Sequential redesign of a three-helix minibinder against a glutathione transferase

The binder covered a surface of the target where aromatic and methionine side chains on helices border exposed loop backbone. The target was a glutathione transferase from the winged insects (Pterygota), one of a family of enzymes that attach glutathione to other molecules.

Target sequence: MAGILFSPDWICCSAEPNMPIDFYYIPGSAPCRAVLLAAKAVGVELNLKLTDLMAGEHLKPEFIKLNPQHCVPTIDDNGFALWESRAICTYLANQYGGNESLYPKDPKKRAVVDSRLYFDQGTLYQRFAEYYYPVMFGGAPFDEAKLKKLEEAYEYLDKFLDGQDWAAGSEMTLADISLASSVSTAEVVGFDLSKYANVTSWLKKCKSTLPGYGDVNQPGVEMFKEMFDKLTKK

Starting binder sequence: SPSRERLRRMISSLQQFAEFLEENGGGDSEELIQMLRELMNEVRNVLKSSDDDDDDDDDEIEALAEKIYRRFARIFFQR

The two are predicted to dock like this:
């Protein structure tokens, strides 16, 4: 595509290179790994921008112009900026997906997938962060009340999986992708999944079934575990 | 005091996170690492200005530790 300076006029006018989707992320982040998994399941390439993240107090104008919340993950799809990992996942499936089961078009099935994505964001992952991150980064002791809230979230997930193969129904969807990134993170830091038989069985299935799990999720999970072990010493 | 021990743990955790980023982050991680150093300095200043023997400061120290943690969380936590 580049260097077509001596081509006929209509060839120059009709050809613009397709650029991969720029993906701004932090290694080991569960929401970022959810987007990586979704991209694998959809079959799109991401241009990984590991080093372009700005801290909020030292704002780069370029990133703020792209994402005024200055958070990750963020994509730039050829001028279309988007953040919120679960919104990015549904965007990728709608825009580039050929697998209708990943994000069903049937309104009731889609509503259940969406409900599970919001559950992950606002309940399951949120309570994981509320329990672990103050210990890891804030000098706080482990808080029993926050643990109880996290356990309650896992009881809900276990109930959602009771009697069905996947988190939103009979087929693997974006709900499973998002939740697997969160649950695999809790597993490696020692959250006790043995109480939740359906979650345990479902996670094993995700590890063997989700496209790219070993390639794009497992290394980040291991990086998060290494960080957790370093930050929570005695 | 328990609150001062929390501040010391916070400094240790932020230092180790900065080291982790240096080992595993790219070149542009330097801005994040600099912010971590600024947060660590903020915590150190609280430690210097507080009296280990004065229990009256514990609630104020805990509130400040929580405020610093919340500021860190807004910058580094993902969505």
């Amino acid at each position: 595509m580049a260097g077509i300076l001596f081509s006929p006029d209509w060839i120059c006018c009709s050809a613009e290179p397709n650029m991969p989707i720029d993906f701004y992320y932090i290694p080991g982040s569960a929401p970022c790994r959810a987007v990586l998994l979704a991209a694998k399941a959809v079959g799109v390439e991401l241009n990984l921008k590991l080093t372009d993240l700005m801290a909020g107090e030292h704002l780069k104008p370029e990133f703020i112009k792209l994402n005024p919340q200055h958070c990750v993950p963020t994509i730039d799809d050829n001028g279309f900026a988007l953040w919120e990992s679960r919104a990015i996942c549904t965007y990728l499936a709608n825009q580039y997906g050929g697998n209708e089961s990943l994000y069903p078009k049937d309104p009731k099935k889609r509503a259940v997938v969406d409900s599970r994505l919001y559950f992950d964001q606002g309940t399951l992952y949120q309570r994981f962060a509320e329990y672990y991150y103050p210990v890891m980064f804030g000098g706080a002791p482990f808080d029993e009340a926050k643990l109880k809230k996290l356990e309650e979230a896992y009881e809900y997930l276990d109930k959602f999986l009771d009697g069905q193969d996947w988190a939103a129904g009979s087929e693997m969807t974006l709900a499973d992708i998002s939740l697997a990134s969160s649950v695999s993170t809790a597993e490696v830091v020692g959250f006790d999944l043995s109480k939740y038989a359906n979650v345990t069985s479902w996670l094993k299935k995700c590890k063997s079934t989700l496209p790219g799990y070993g390639d794009v999720n497992q290394p980040g999970v291991e990086m998060f575990k290494e960080m957790f072990d370093k930050l929570t010493k005695k | 005091s328990p609150s001062r021990e929390r501040l010391r743990r916070m400094i240790s955790s932020l230092q180790q996170f900065a080291e982790f980023l240096e080992e595993n982050g790219g070149g542009d991680s330097e801005e994040l690492i600099q912010m971590l150093r600024e947060l660590m300095n903020e915590v150190r200043n609280v430690l210097k200005s507080s009296d280990d023997d004065d229990d009256d400061d514990d609630d104020e120290i805990e509130a400040l530790a929580e405020k610093i943690y919340r500021r860190f969380a807004r910058i580094f936590f993902q969505r």

On the target, this surface comprised the glycine-rich loop from Phe137 to Ala140, the helical residues Tyr133, Met223, Met227 and Lys230, and the loops around Met54, Val72 and Glu84. Helix 1 of the binder lay along the glycine loop and the Met223 to Lys230 helix. Its Arg6 and Arg9 side chains hydrogen-bonded to the backbone of target Gly138 and Gly139, while its Phe17 and Phe20 packed on nonpolar side chains. Helix 2 approached target Thr51 to Lys60. Helix 3 placed Tyr69, Phe72 and Phe77 against target Tyr133 and Phe137, and the binder ended at Arg79, beside target Glu84.

All structures and effects described here were computed from models of the interface; none was measured. Each design was compared with the reference, the best design up to that point, and replaced it only by scoring above it.

1. The first design carried glutamine in place of Arg9, histidine in place of Phe77 and phenylalanine in place of Gln78. It scored far below the reference, which was kept. In the reference, binder Arg9 hydrogen-bonded to the backbone of target Gly139, Phe77 packed on target Tyr133 and Phe137, and Gln78 hydrogen-bonded to target Ser29 and lay against Pro31 and Val72. The edited complex could not be modelled reliably, so its new contacts are unknown. Histidine is more polar than phenylalanine and may have suited the aromatic site poorly, but the three edits cannot be separated.

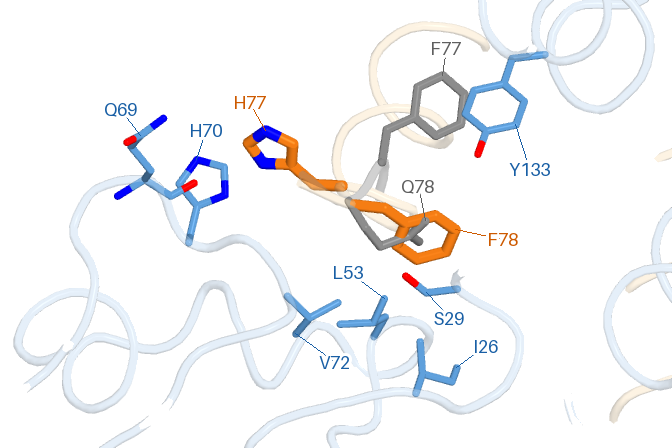
Phenylalanine in place of Gln78 and histidine in place of Phe77, near target Ser29, Val72 and Tyr133, with the old side chains in gray, the new in orange and the target's in blue. The close-ups each come from a single predicted structure, whose polar contacts are dashed; some don't hold up in repeat predictions, and the text doesn't count them.

2. The next design combined serine in place of Arg9, isoleucine in place of Leu14 and lysine in place of Arg79. Computed binding went down sharply, and the reference stood. Binder Leu14 had made only marginal contact with target Phe137. Arg79 had done far more, with a salt bridge to target Glu84 and backbone hydrogen bonds to Val72, Ser85 and Arg86. No dependable placement emerged for the edited binder. Serine is uncharged and much shorter than arginine, so a lost bond to target Gly139 was one plausible contributor.

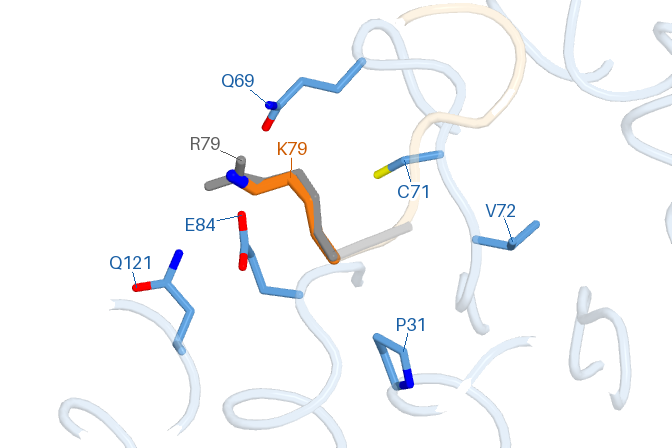
Lysine in place of Arg79, near target Val72 and Glu84.

3. Asparagine in place of Arg9, tyrosine in place of Phe20 and arginine in place of Gly26 were then introduced together. This design scored below the reference, which was retained. Binder Phe20 had packed on target Met223, Glu226 and Met227, whereas Gly26 had no lasting contact with the target. The new pose was again too uncertain to read. Tyrosine's hydroxyl may have been unwelcome beside the two methionines, though the shortened side chain at position 9 could equally have mattered.

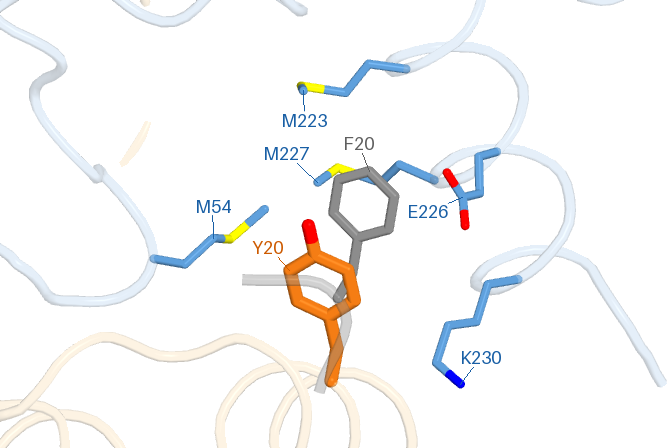
Tyrosine in place of Phe20, near target Met223, Glu226, Met227 and Lys230.

4. A single edit followed, glycine in place of Gln78. It scored above the reference and was carried forward. Gln78 gave up its hydrogen bond to target Ser29 and its packing on Pro31 and Val72, and Gly78 only grazed that area. Nearby, however, binder Phe76 now packed on target Ile26, and the backbone of Phe77 hydrogen-bonded to Tyr125. The smaller residue probably gave these neighbors room to settle.

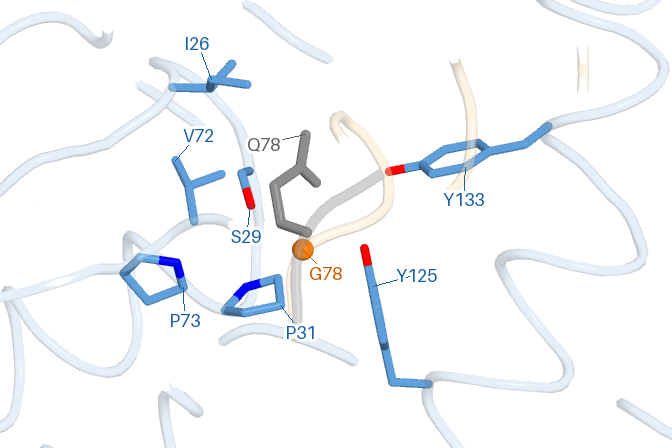
Glycine in place of Gln78, near target Ser29, Pro31, Val72 and Tyr125.

5. Lysine in place of Arg9, leucine in place of Ser13 and tyrosine in place of Arg79 were tested on the new reference. Computed binding went down, so the edits were dropped. Lys9 still packed on target Gly139 but lost the hydrogen bond to its backbone. Leu13 exchanged a hydrogen bond to the backbone of Met136 for packing on Phe137. Tyr79 held no lasting contact, and the whole binder shifted. Tyrosine cannot form the salt bridge that Arg79 had made with target Glu84, which may explain part of the fall.

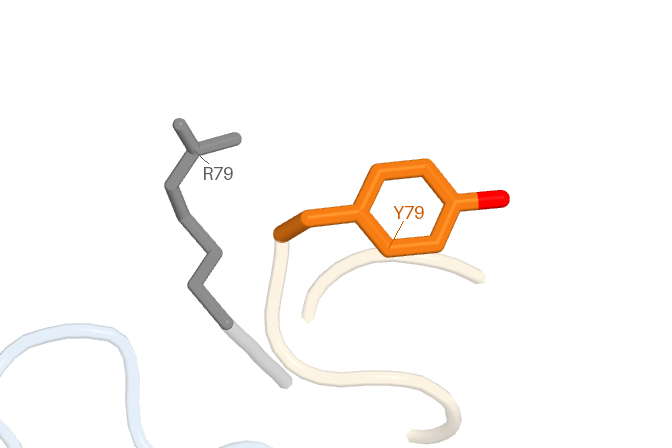
Tyrosine in place of Arg79, with the old binder laid onto the new pose and no target residue close enough to be drawn.

6. This design had isoleucine in place of Met35, lysine in place of Glu38 and valine in place of Phe77. It scored far below the reference, which remained in place. Packing by binder residue 35 moved from target Met54 to Ala55, and residue 38 had no lasting contact before or after. Val77 kept both the backbone hydrogen bond to target Tyr125 and the packing on Tyr133. Binder Phe17 lost its packing on target Phe137, while Phe76 gained contacts there and at Tyr125 and Tyr133. These changes do not account for so large a drop.

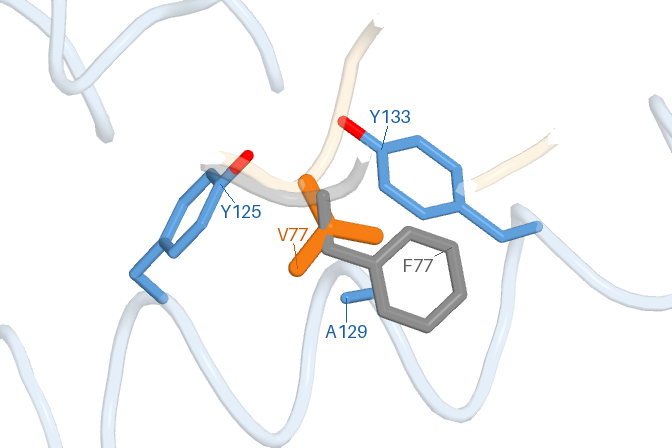
Valine in place of Phe77, near target Tyr125, Ala129 and Tyr133.

7. Three aromatic positions were edited at once: tryptophan in place of Phe17, tyrosine in place of Phe76 and lysine in place of Phe77. Computed binding went down by a wide margin, and the reference was unchanged. Before the edits, binder Phe17 packed on target Phe137 and Met227, Phe76 on Ile26, and Phe77 on Tyr133. Afterwards the model gave no trustworthy position for the binder. A charged lysine is a poor substitute for an aromatic ring against Tyr133, a likely but unisolated contributor.

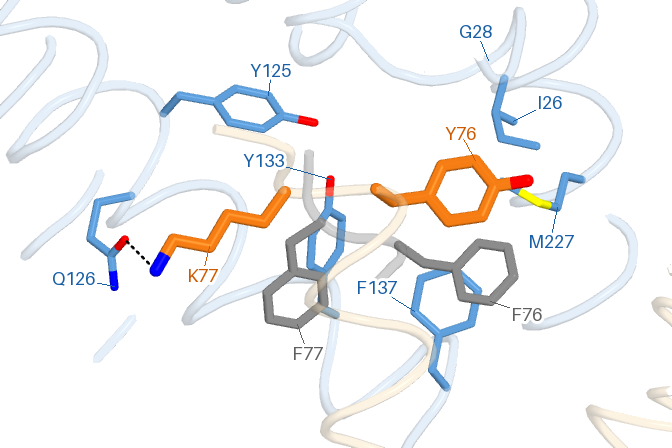
Tyrosine in place of Phe76 and lysine in place of Phe77, near target Ile26, Tyr125, Tyr133 and Phe137.

8. Isoleucine in place of Phe17 was paired with aspartate in place of Phe20. The pair scored far below the reference and was not kept. Binder Phe20 had packed on target Met223, Glu226, Met227 and Lys230, next to the contacts of Phe17. The edited complex had no reliable pose. Aspartate brings a negative charge to a site lined by methionines and target Glu226, which probably disfavored it, although the part played by Ile17 is unresolved.

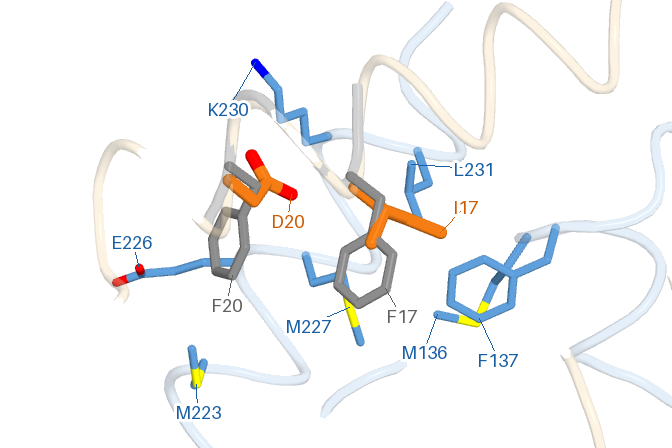
Aspartate in place of Phe20 and isoleucine in place of Phe17, laid onto the earlier pose, near target Phe137, Met223, Glu226 and Met227.

9. Methionine in place of Ile75 was tried alone. It scored level with the reference, which was retained. Ile75 had lain at the margin of target Ile26, Leu59 and Val72, while Met75 packed on Leu53 and Met54. Both side chains are nonpolar, which may be why one set of contacts served about as well as the other.

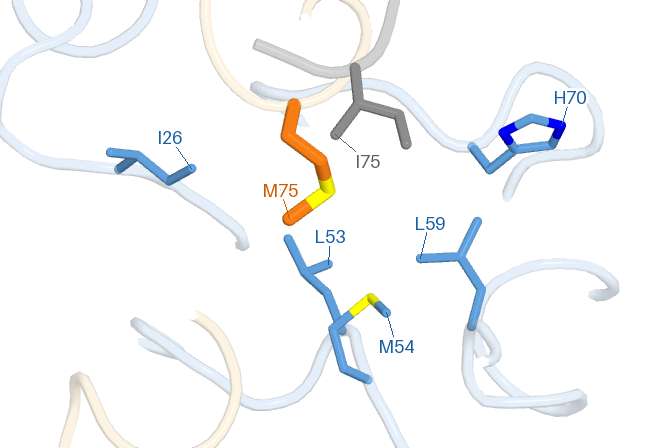
Methionine in place of Ile75, near target Ile26, Leu53, Met54 and Leu59.

10. Tyrosine in place of Phe76 was next examined by itself. Computed binding went down, and phenylalanine was kept. Tyr76 left target Ile26 but packed on Tyr133, Phe137 and Met227, and its backbone hydrogen-bonded to Tyr125 and Tyr133. Binder Phe17 meanwhile lost its packing on Phe137. That loss may have contributed, but the contacts as a whole do not explain the lower score.

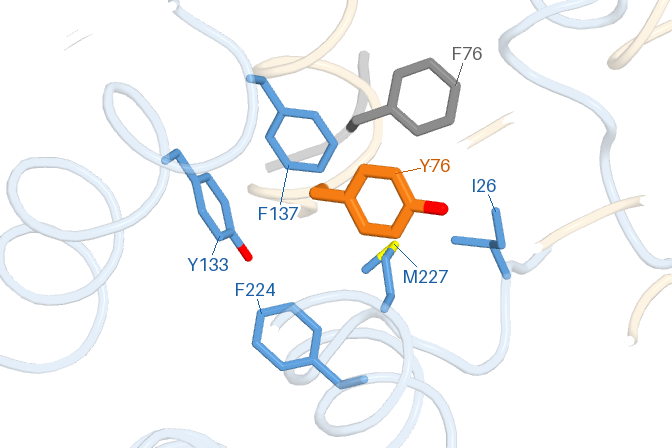
Tyrosine in place of Phe76, near target Ile26, Tyr133, Phe137 and Met227.

11. Two helix 2 edits were made together, glycine in place of Glu31 and arginine in place of Gln34. The design scored above the reference and became the new one. Glu31 had been only marginally close to target Lys60, and Gln34 had touched nothing consistently. Gly31 came near target Met54 and Gly56, and Arg34 near Gly56 and Glu57. Arginine's positive charge may have been favorable close to Glu57, but the contacts were slight and the two edits were not separated.

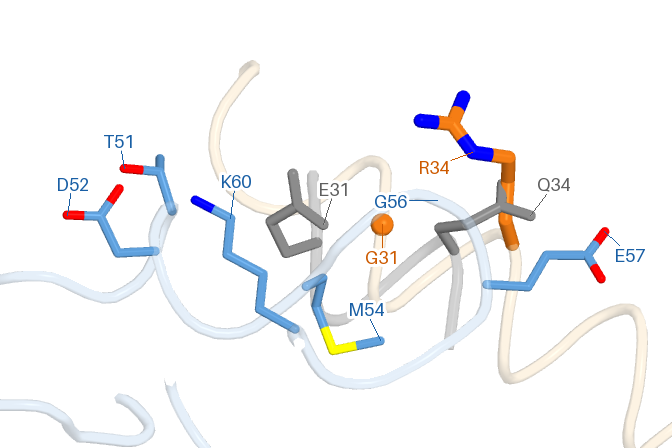
Glycine in place of Glu31 and arginine in place of Gln34, near target Met54, Gly56, Glu57 and Lys60.

12. Glutamine in place of Ser13, isoleucine in place of Phe72 and methionine in place of Phe76 were then combined. Computed binding went up by a large margin, and all three edits were carried forward. Ser13 had hydrogen-bonded to the backbone of target Met136 alone; Gln13 did so to Val135, Met136, Gly138, Gly139 and Leu231, and packed on Phe137. Ile72 kept the packing on Phe137, whereas Met76 was only loosely placed near Ile26 and Ser29. The backbones of binder Glu30 and Gly31 also gained hydrogen bonds to target Asp52. Glutamine's longer polar side chain plausibly helped, though the gain belongs to the set.

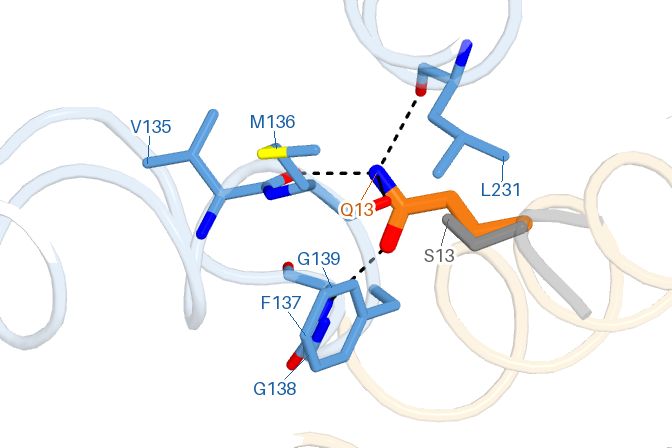
Glutamine in place of Ser13, near target Val135, Met136, Phe137, Gly138, Gly139 and Leu231.

13. Leucine in place of Phe17 was tested alone. It scored about the same as the reference, which was kept. Leu17 preserved the packing on target Met227 and Leu231 but not on Phe137, and a few contacts to target Asp52, Glu57 and Leu59 disappeared elsewhere. Leucine is also nonpolar, and this may have been enough to hold the site.

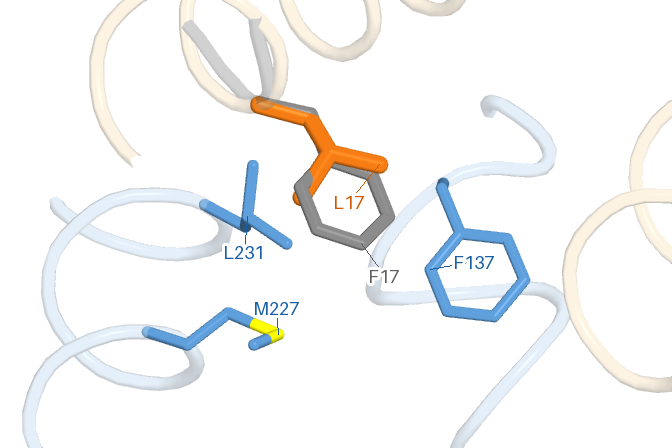
Leucine in place of Phe17, near target Phe137, Met227 and Leu231.

14. Isoleucine in place of Met10 was joined with methionine in place of Ile75. The design scored below the reference and was set aside. Ile10 still packed on target Gly138, as Met10 had. Met75 kept Met54 but lost Leu53 and Leu59, contacts Ile75 had acquired in the current reference. Binder Gln13 also lost its hydrogen bond to the backbone of Gly138, and Phe17 its packing on Leu231. These losses may explain the fall, but the pair does not show which edit caused them.

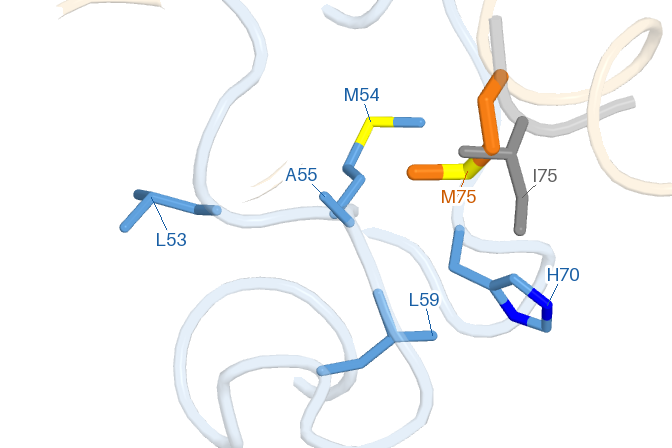
Methionine in place of Ile75, near target Leu53, Met54, Ala55 and Leu59.

15. Isoleucine in place of Met10 was then made on its own. Computed binding went down strongly, and methionine stayed. The direct packing on target Gly138 again survived. The losses were at neighboring binder residues: Gln13 no longer packed on Phe137 or hydrogen-bonded to the backbone of Gly138, and Phe17 no longer packed on Leu231. The different shape of isoleucine may have disturbed these neighbors.

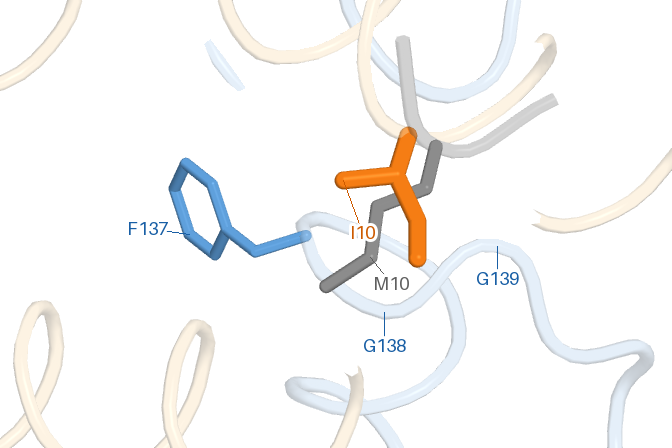
Isoleucine in place of Met10, near target Phe137, Gly138 and Gly139.

16. The last design placed histidine at both Phe20 and Phe77, and leucine in place of Glu38. It scored far below the reference, which was retained. His20 kept target Glu226 and Met227 but lost Met223 and Lys230. Leu38 lost the hydrogen bond to the backbone of Glu57. His77 packed on Tyr125 and Tyr133 and hydrogen-bonded to Gln126, but gave up Phe137, Phe224 and Met227. Replacing two aromatic rings with more polar ones probably weakened the nonpolar packing, although the edits were not isolated.

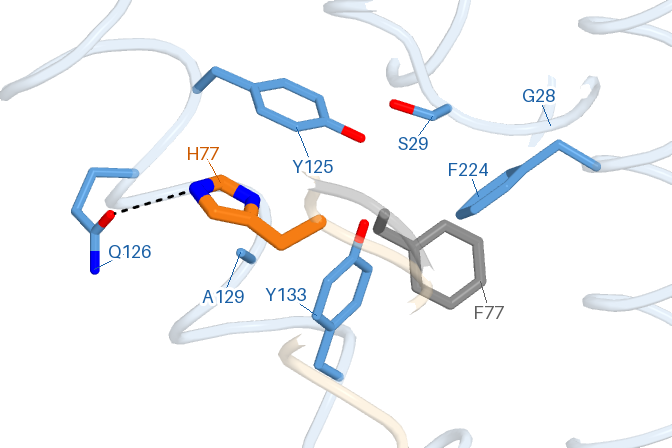
Histidine in place of Phe77, near target Ser29, Tyr125, Gln126, Tyr133 and Phe224.

The best design overall was therefore the one from the twelfth round. It differed from the start by Gln13, Gly31, Arg34, Ile72, Met76 and Gly78, and its computed binding was far above that of the starting design.

Final binder sequence: SPSRERLRRMISQLQQFAEFLEENGGGDSEGLIRMLRELMNEVRNVLKSSDDDDDDDDDEIEALAEKIYRRIARIMFGR

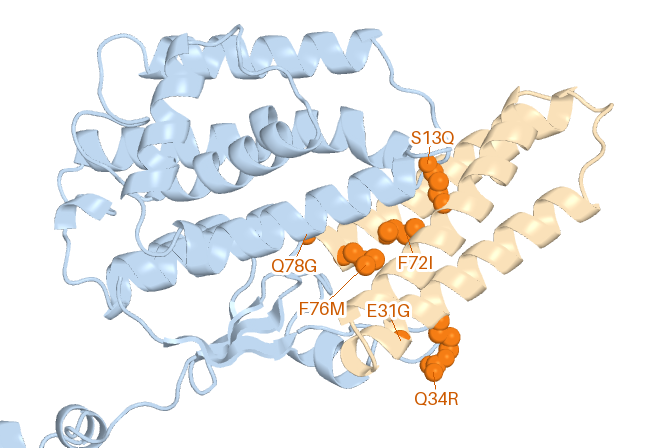
The whole final complex, with the target in pale blue, the binder in pale orange and the side chains that differ from the start as orange spheres.

Taken together, the predictions favored a binder that satisfies the exposed backbone of the target's glycine loop and covers the neighboring nonpolar side chains. At the loop, they favored arginine at binder positions 6 and 9, methionine at 10 and a long polar side chain, glutamine, at 13. Every replacement of Arg9 scored lower, but always alongside other edits; isoleucine at 10 was unfavorable by itself. Against target Met223, Met227, Tyr133 and Phe137, they favored large nonpolar side chains at 17, 20 and 77. Leucine could stand in for phenylalanine at 17, while polar or charged replacements at 20 and 77 appeared only in designs that scored lower. Position 76 accepted methionine within a successful set, but tyrosine alone was unfavorable. Position 75 tolerated either isoleucine or methionine when tested singly on an earlier reference. At the binder's end, glycine at 78 was favored, and Arg79 seemed worth keeping for its salt bridge with target Glu84, although its replacements were never tested alone. On helix 2, glycine at 31 and arginine at 34 were favored as a pair. The main things to avoid, on these predictions, were charge or added polarity at the aromatic sites and changes near the glycine loop that disturb Gln13 and Phe17.